User: A charged glutamate stands out among the greasy side chains of a site on the toluene tolerance protein from Colwelliaceae. How does this nanobody meet it?

The target sequence: MRTAFFLLLSVFSLSLAAQPTLTPKEVISQTGDKLFSRIAASQTELQKFPELMRNIVEEELMPAVDYRYAAFKILGKHVRKASKEQRIKFVNSMKHYLVRTYATALNQYKDQKVSYGQSKLSNSGKLASVDALISENGKPDIHLTFQMRQNRETGQWKAYDMIVEGISLLSSKQSEFNTRINKYGLDQVTIELAALNK

The starting nanobody: DVQLVESGGGLVQPGGSLRLSCAASGDNISNYIMGWYRQAPGKQRELVATIRPNGSTNYADSVKGRFTISRDNAKNTVYLQMNSLRPEDTAVYYCNALRVSPGLLPPDYWGQGTLVTVSS

Backbone model:
Amino acid sequence: MRTAFFLLLSVFSLSLAAQPTLTPKEVISQTGDKLFSRIAASQTELQKFPELMRNIVEEELMPAVDYRYAAFKILGKHVRKASKEQRIKFVNSMKHYLVRTYATALNQYKDQKVSYGQSKLSNSGKLASVDALISENGKPDIHLTFQMRQNRETGQWKAYDMIVEGISLLSSKQSEFNTRINKYGLDQVTIELAALNK
Amino acid sequence: DVQLVESGGGLVQPGGSLRLSCAASGDNISNYIMGWYRQAPGKQRELVATIRPNGSTNYADSVKGRFTISRDNAKNTVYLQMNSLRPEDTAVYYCNALRVSPGLLPPDYWGQGTLVTVSS
Repeated sequence: MRTAFFLLLSVFSLSLAAQPTLTPKEVISQTGDKLFSRIAASQTELQKFPELMRNIVEEELMPAVDYRYAAFKILGKHVRKASKEQRIKFVNSMKHYLVRTYATALNQYKDQKVSYGQSKLSNSGKLASVDALISENGKPDIHLTFQMRQNRETGQWKAYDMIVEGISLLSSKQSEFNTRINKYGLDQVTIELAALNK
Repeated sequence: DVQLVESGGGLVQPGGSLRLSCAASGDNISNYIMGWYRQAPGKQRELVATIRPNGSTNYADSVKGRFTISRDNAKNTVYLQMNSLRPEDTAVYYCNALRVSPGLLPPDYWGQGTLVTVSS
């Protein structure tokens, strides 16, 4: 009787099935839950050393952010004119800028609550949106939509844009940076980006 | 920074109407969630109406169907049309501006308030 052999095959099969790709909504909600839990657990340290929020953001938030794709979309037509080195420098400056920006915003968090809403897939199944809401007693809700993209090799979903009250952060930065790159050149704009919020 | 100045308050009889104005300066309000709040004597300030950058509006249940919030971005001004006024609408009305920005938690800005008194 091969009952032990079937149990071993079942355990092996379950182990393979136990590595599901997170859905777009699961990526956003689990990242948010871990991020805010870690912030809550670190309040004493953060009061003494607010800059530690940057480590939390880099470790908990940035793995869910497709900042390379976002940076290339911001560069727009200038991507093809940029050398490989220029593209790498801009992407790195954008990543650090995002870390500093989100860390500053999160250090101002108080009694706000975050809730997650509908998720929608594109016709291709490779893009998605995830709705979210920031609520605070006595204030209007702030409506968010995370625009998500699936990596074809890994199947992982990452956010490349956040729409705040109908205003795309990606489109806003693309407009700003294209104007400045046309006027000052990519290298100068990359230096400026690296210096922001230092 | 934005500065907000309310006007249009006054004494009105029950069933009457008033139109409040909130003139903004220092920044363009087109990317702000604009709101009206009110505070009656001895009570907490409460949200009355909001209008978002996309034009969508929200109202407190106590004012739905009677009050209408609107904005004129060219004049940098927000309005509250108050119809069918009741004594319980008596309060100081405050304009509020909440900036929509990448920071997610921007500071809001408040006006000084304008008094609305609804009484015979």

Reply: All structures and binding outcomes here are computer predictions, not measurements. Numbering runs sequentially along each chain, with no antibody scheme.

The glutamate is target E165. Binder R52, in CDR2, forms a salt bridge with it and hydrogen bonds to target H143 and the D141 backbone. Binder I33 and T50 rest on target P140, while CDR3 spreads over a largely hydrophobic surface including target Y109, I142, M162, V164 and L169.

User: What comes of L to F at position 98 with L to Q at position 105?

Reply: The pair ranks lower, so the starting nanobody remains the working design. In CDR3, L98 lies against target I142, and L105 against target Q108, Y109 and Q112. The variant cannot be placed reliably, and neither substitution can be blamed separately.

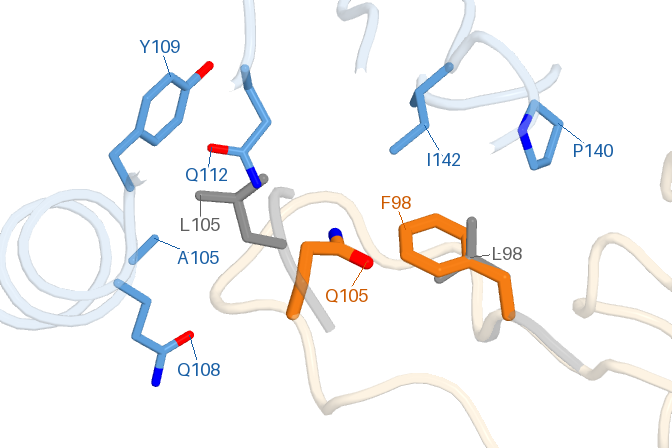
L to F at 98 and L to Q at 105, overlaid on the earlier pose near target Y109 and I142, with old side chains gray, new ones orange and target residues blue. In every panel, a dashed line is a polar contact in that particular model; the discussion ignores those that don't recur across predictions.

User: And V to F at position 100 with P to R at position 102?

Reply: This is predicted to weaken binding and is dropped. In CDR3, V100 meets target V164, E165 and I167, and P102 meets target L169. Extra bulk or charge may suit that mostly nonpolar patch poorly, though there is no dependable pose to check.

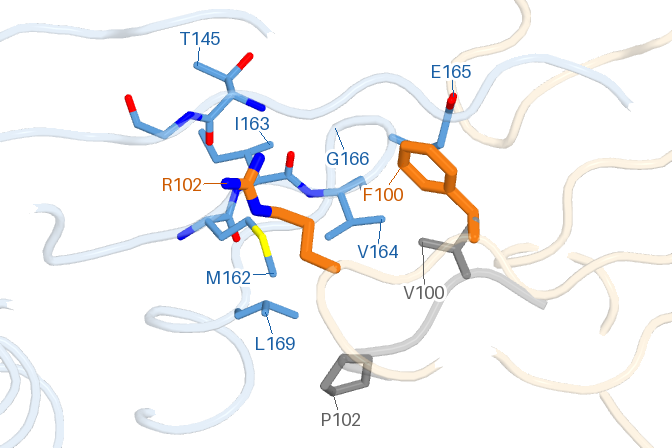
V to F at 100 and P to R at 102, overlaid on the earlier pose near target V164, E165 and L169.

User: What about G to F at position 103?

Reply: It ranks higher and enters the working design. The CDR3 glycine has no lasting contact, whereas phenylalanine reaches target T101, L169 and K173, all in helices. The ring probably buries their nonpolar portions, outweighing the contact that binder L105 loses with target Q112.

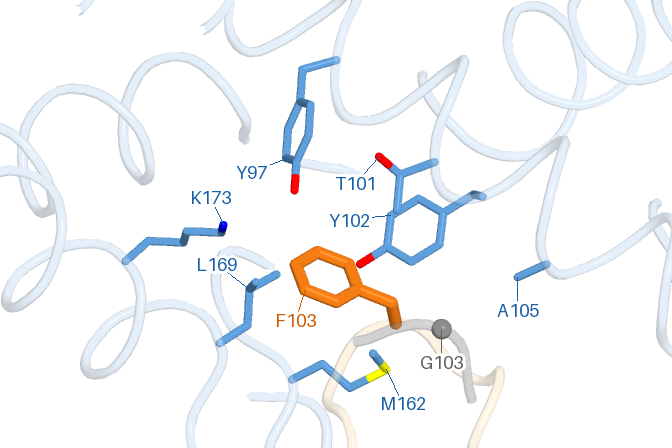
G to F at 103, with target T101, L169 and K173.

User: How does L to V at position 98 fare?

Reply: It ranks far lower, so leucine stays. Binder L98 now only grazes target P140 and I142, which hardly explains so large a drop, and the variant's placement is uncertain. Leucine may help shape the base of CDR3, which would also fit the earlier round with phenylalanine there.

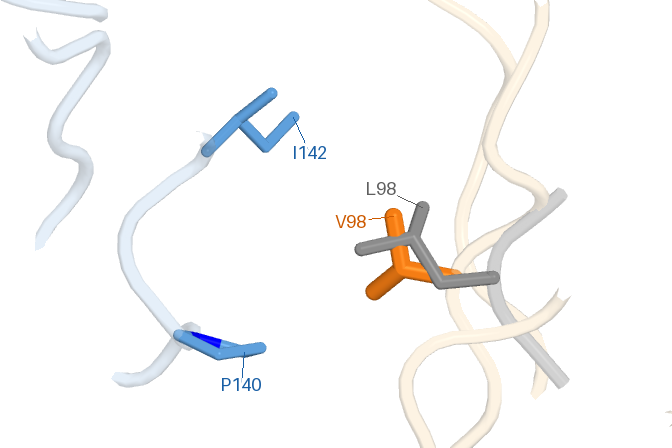
L to V at 98, with target P140 and I142.

User: Suppose we take F to G at position 103 and L to Q at position 105?

Reply: Predicted binding weakens sharply, and neither is kept. The pair removes the ring lying on target T101, L169 and K173 and the leucine lying on target Q108 and Y109, leaving no trustworthy pose. Given its earlier benefit, losing the ring probably contributes.

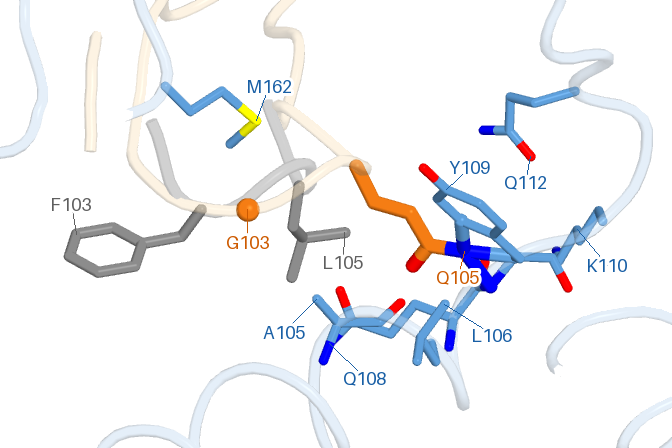
F to G at 103 and L to Q at 105, with target A105, Q108 and Y109.

User: What do V to Y at position 100 and L to Y at position 104 do?

Reply: Together they rank much lower and are discarded. Binder V100 sits against target V164, E165 and I167, and binder L104 against target Y109. Tyrosines may be too large for these CDR3 positions, but without a settled pose, crowding is only an inference.

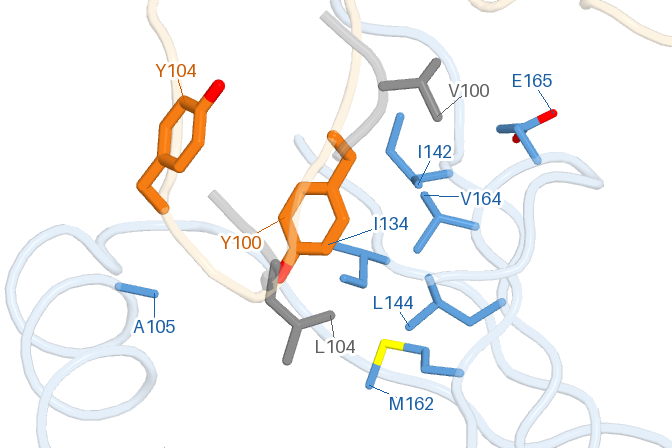
V to Y at 100 and L to Y at 104, with target I134, M162 and V164.

User: And D to W at position 108?

Reply: A large weakening of binding is predicted, so aspartate remains. Binder D108, late in CDR3, forms a salt bridge with target K139. Bulky, neutral tryptophan cannot do that and may also disturb the loop. The variant has no clear placement.

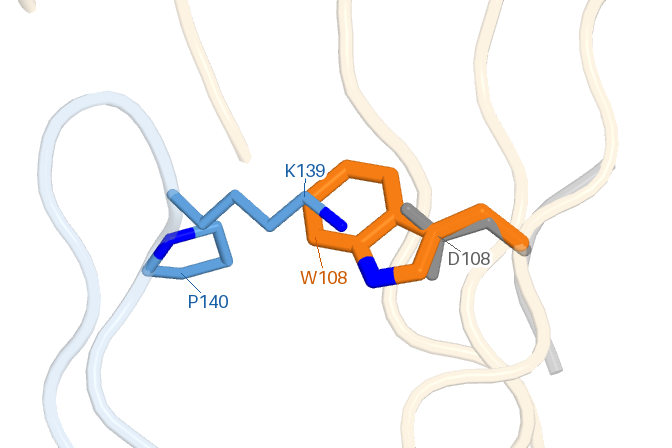
D to W at 108, overlaid on the earlier pose near target K139 and P140.

User: What happens with S to G at position 101?

Reply: The design ranks far lower, and serine is retained. Binder S101 only brushes target V164, and the variant's pose is unresolved, so contacts explain little. Perhaps glycine lets CDR3 stray from a useful shape.

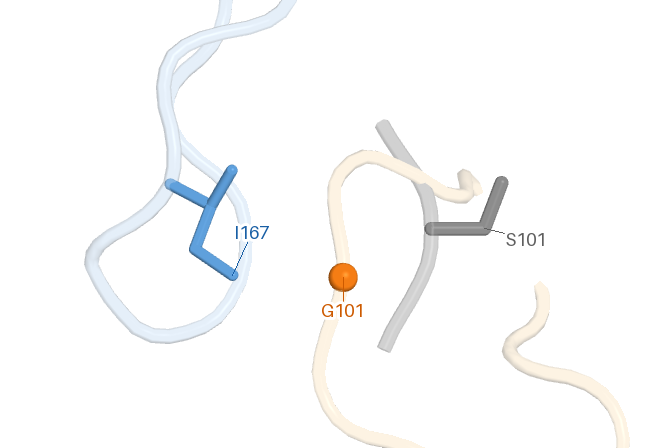
S to G at 101, with target I167.

User: How about R to F at position 99, L to Q at position 105 and P to K at position 106?

Reply: The combination is predicted to strengthen binding and becomes the working design. In CDR3, Q105 touches target A105, where leucine touched target Q108 and Y109. Positions 99 and 106 make no persistent contact before or after. Elsewhere, binder P53 gains target E165 and binder L98 gains target P140, while binder V100 loses target V164 and I167.

No single substitution earns the credit. Glutamine at 105 also appears in two losing pairs, so its effect may depend on its company.

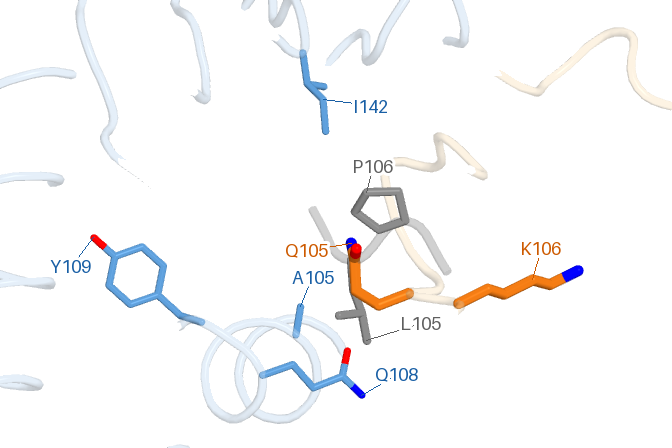
L to Q at 105 and P to K at 106, with target A105, Q108 and Y109.

User: What does N to T at position 28 do?

Reply: The ranking is about the same, and asparagine stays. Neither side chain at this CDR1 position steadily engages the target, which probably explains the indifference.

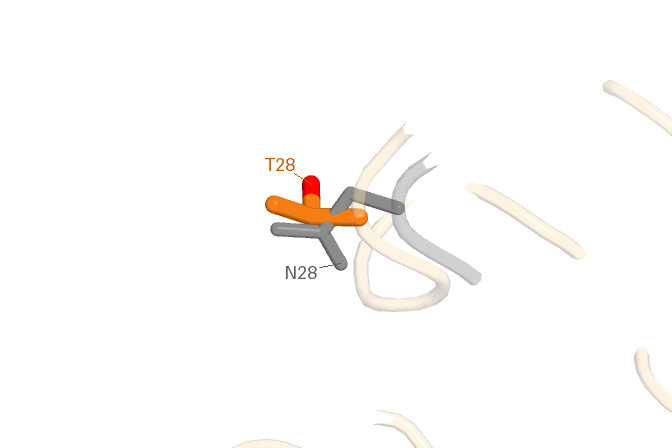
N to T at 28, with no target residue near enough to draw.

User: And F to W at position 103?

Reply: Predicted binding is essentially unchanged, so phenylalanine remains. Tryptophan preserves the ring's current contacts with target Y97, T101, L169 and K173, adds target L98, and hydrogen bonds to target S172 and the L169 backbone. Binder P102 gains target I167, while binder P53 loses target E165. Either aromatic seems to fit, and added contacts need not raise the rank.

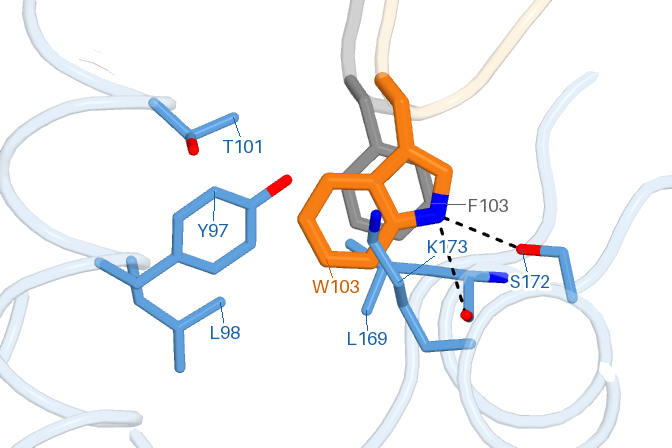
F to W at 103, with target Y97, L98, L169 and S172.

User: What about V to M at position 100 with F to V at position 103?

Reply: This round ranks lower and is set aside. Methionine touches target E165 just as valine does, but binder V103 reaches only target Y102, giving up the ring's helical contacts. Binder P102 also shifts from target L169 to I134 and M162. Valine is plausibly too short at 103, although methionine may share the blame.

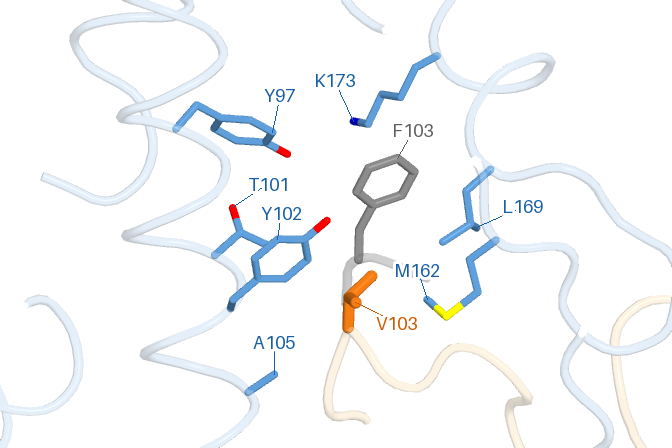
F to V at 103, with target Y97, Y102, L169 and K173.

User: How does P to V at position 102 turn out?

Reply: It is predicted to weaken binding, so proline stays. Proline rests on target V164 and L169, while valine moves to target strand residues I134, L144 and M162. Binder F103 meanwhile trades target K173 for Y102. Proline's constrained backbone may help aim the neighboring ring.

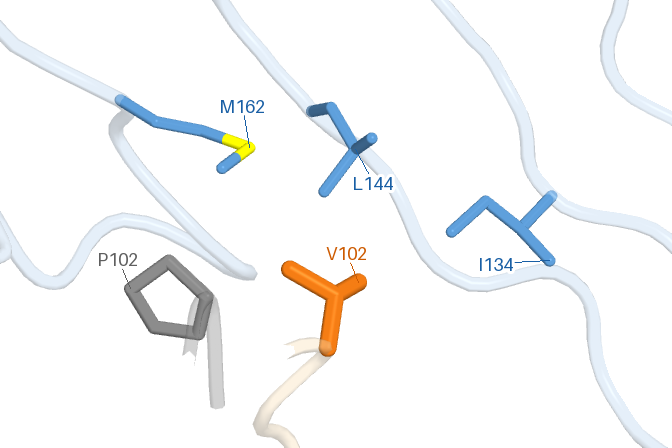
P to V at 102, with the old binder overlaid on the new pose near target I134, L144 and M162.

User: And S to P at position 101?

Reply: That ranks lower and is not adopted. Proline sits more fully against target V164 than serine does, and binder V100 regains that residue too, but binder F103 loses target K173. Since both glycine and proline fall short, the loop may need serine's intermediate backbone freedom.

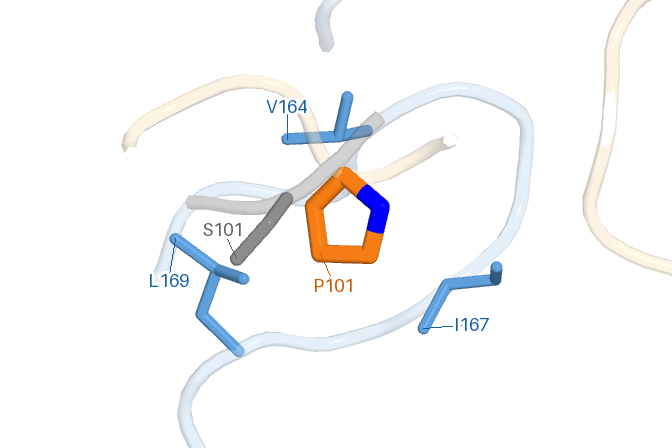
S to P at 101, with target V164, I167 and L169.

User: What follows from Y to K at position 32 with P to Y at position 107?

Reply: The pair ranks far higher, and both join the working design. Neither position, 32 in CDR1 or 107 in CDR3, holds a steady target contact before or after. Elsewhere, framework L47 gains target K139, and binder V100 moves from target E165 to I142 and V164. Binder P53 and L98 release target E165 and P140, respectively. The loops may settle differently, but direct contacts do not explain the gain, and neither substitution is isolated.

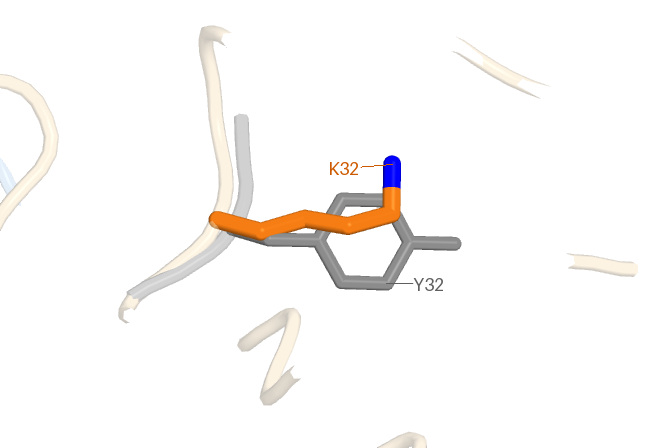
Y to K at 32, with no target residue near enough to draw.

User: What about K to E at position 106?

Reply: Weaker binding is predicted, so lysine is kept. In the working design, K106 now forms a salt bridge with target E136, lies along target Q108, Y109 and I142, and makes a backbone hydrogen bond to Q108. Glutamate retains target Y109 and I142, hydrogen bonds to Y109 and pairs with target K139 instead. That apparently does not repay the loss of target E136 and Q108.

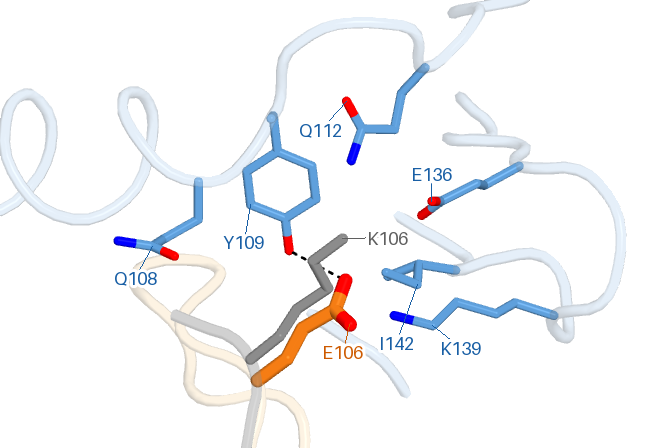
K to E at 106, with target Q108, Y109, E136 and K139.

User: And F to W at position 99 with F to R at position 103?

Reply: The variant ranks lower, leaving the working design as it is. Binder F99 skims target I167, and tryptophan finds no stable partner. Arginine exchanges the ring's broad helical contact for a hydrogen bond to target N197. Binder P102 loses target I167, S168 and L169, although binder L104 picks up target Y102 and L169. Lost aromatic packing is a likely cause, but the substitutions are not separated.

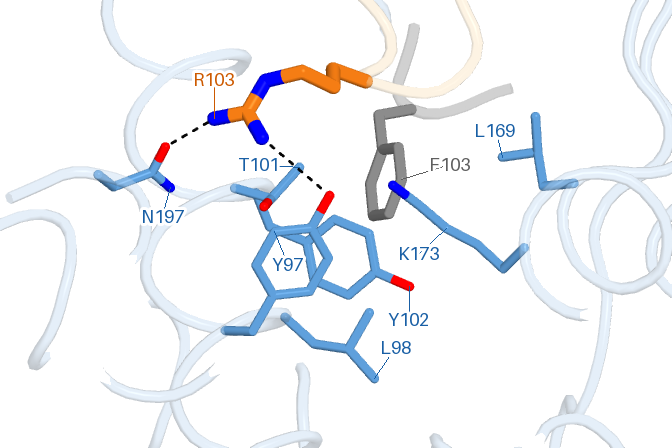
F to R at 103, with target Y97, L169 and N197.

User: How does D to P at position 108 fare?

Reply: It is predicted to weaken binding greatly and is dropped. Binder D108 is by now only marginally in touch with target K139, and the variant has no reliable pose. With tryptophan also failing here, aspartate may support the shape of CDR3 beyond any charge pairing.

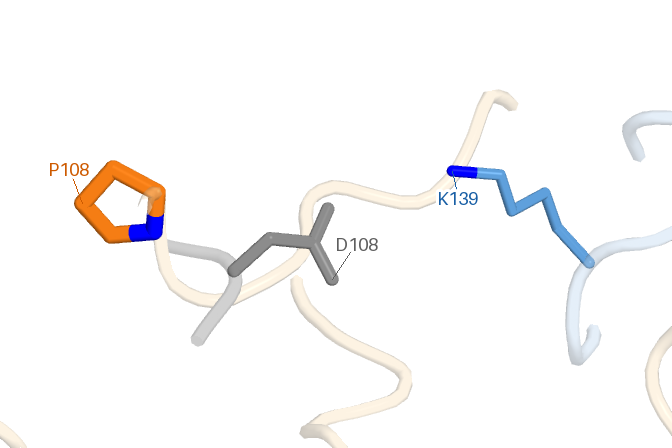
D to P at 108, overlaid on the earlier pose near target K139.

User: Which design is best overall?

Reply: The working design, which ranks far above the start and has a confidently predicted interface. It carries Y to K at position 32, R to F at 99, G to F at 103, L to Q at 105, P to K at 106 and P to Y at 107.

Its sequence: DVQLVESGGGLVQPGGSLRLSCAASGDNISNKIMGWYRQAPGKQRELVATIRPNGSTNYADSVKGRFTISRDNAKNTVYLQMNSLRPEDTAVYYCNALFVSPFLQKYDYWGQGTLVTVSS

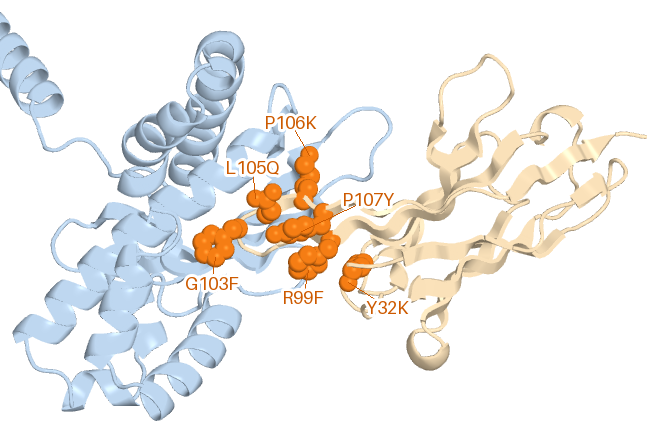
The whole final complex, with the target pale blue, the binder pale orange and side chains that differ from the start as orange spheres.

User: So what does this target want from a binder?

Reply: The predictions favor a hydrophobic CDR3 tip with charged partners around it. Position 103 does best with an aromatic, F or W, against target Y97, L98, T101, L169 and K173. Beside it, they favor compact V100 on target I142 and V164, P102 on target I167 to L169, and aliphatic L104 on target Y109, I134, L144, M162 and V164. Positive side chains at binder 52 and 106 pair with target E165 and E136, respectively, and binder Q105 hydrogen bonds to target Q108.

They also favor keeping binder L98, S101 and D108, and the K32 and Y107 pair, despite little direct contact. They disfavor glutamate at 106, glycine or proline at 101, replacing the proline at 102 and giving up the ring at 103. Larger side chains at 100 and 104 also look unfavorable, though that evidence comes only from combined substitutions.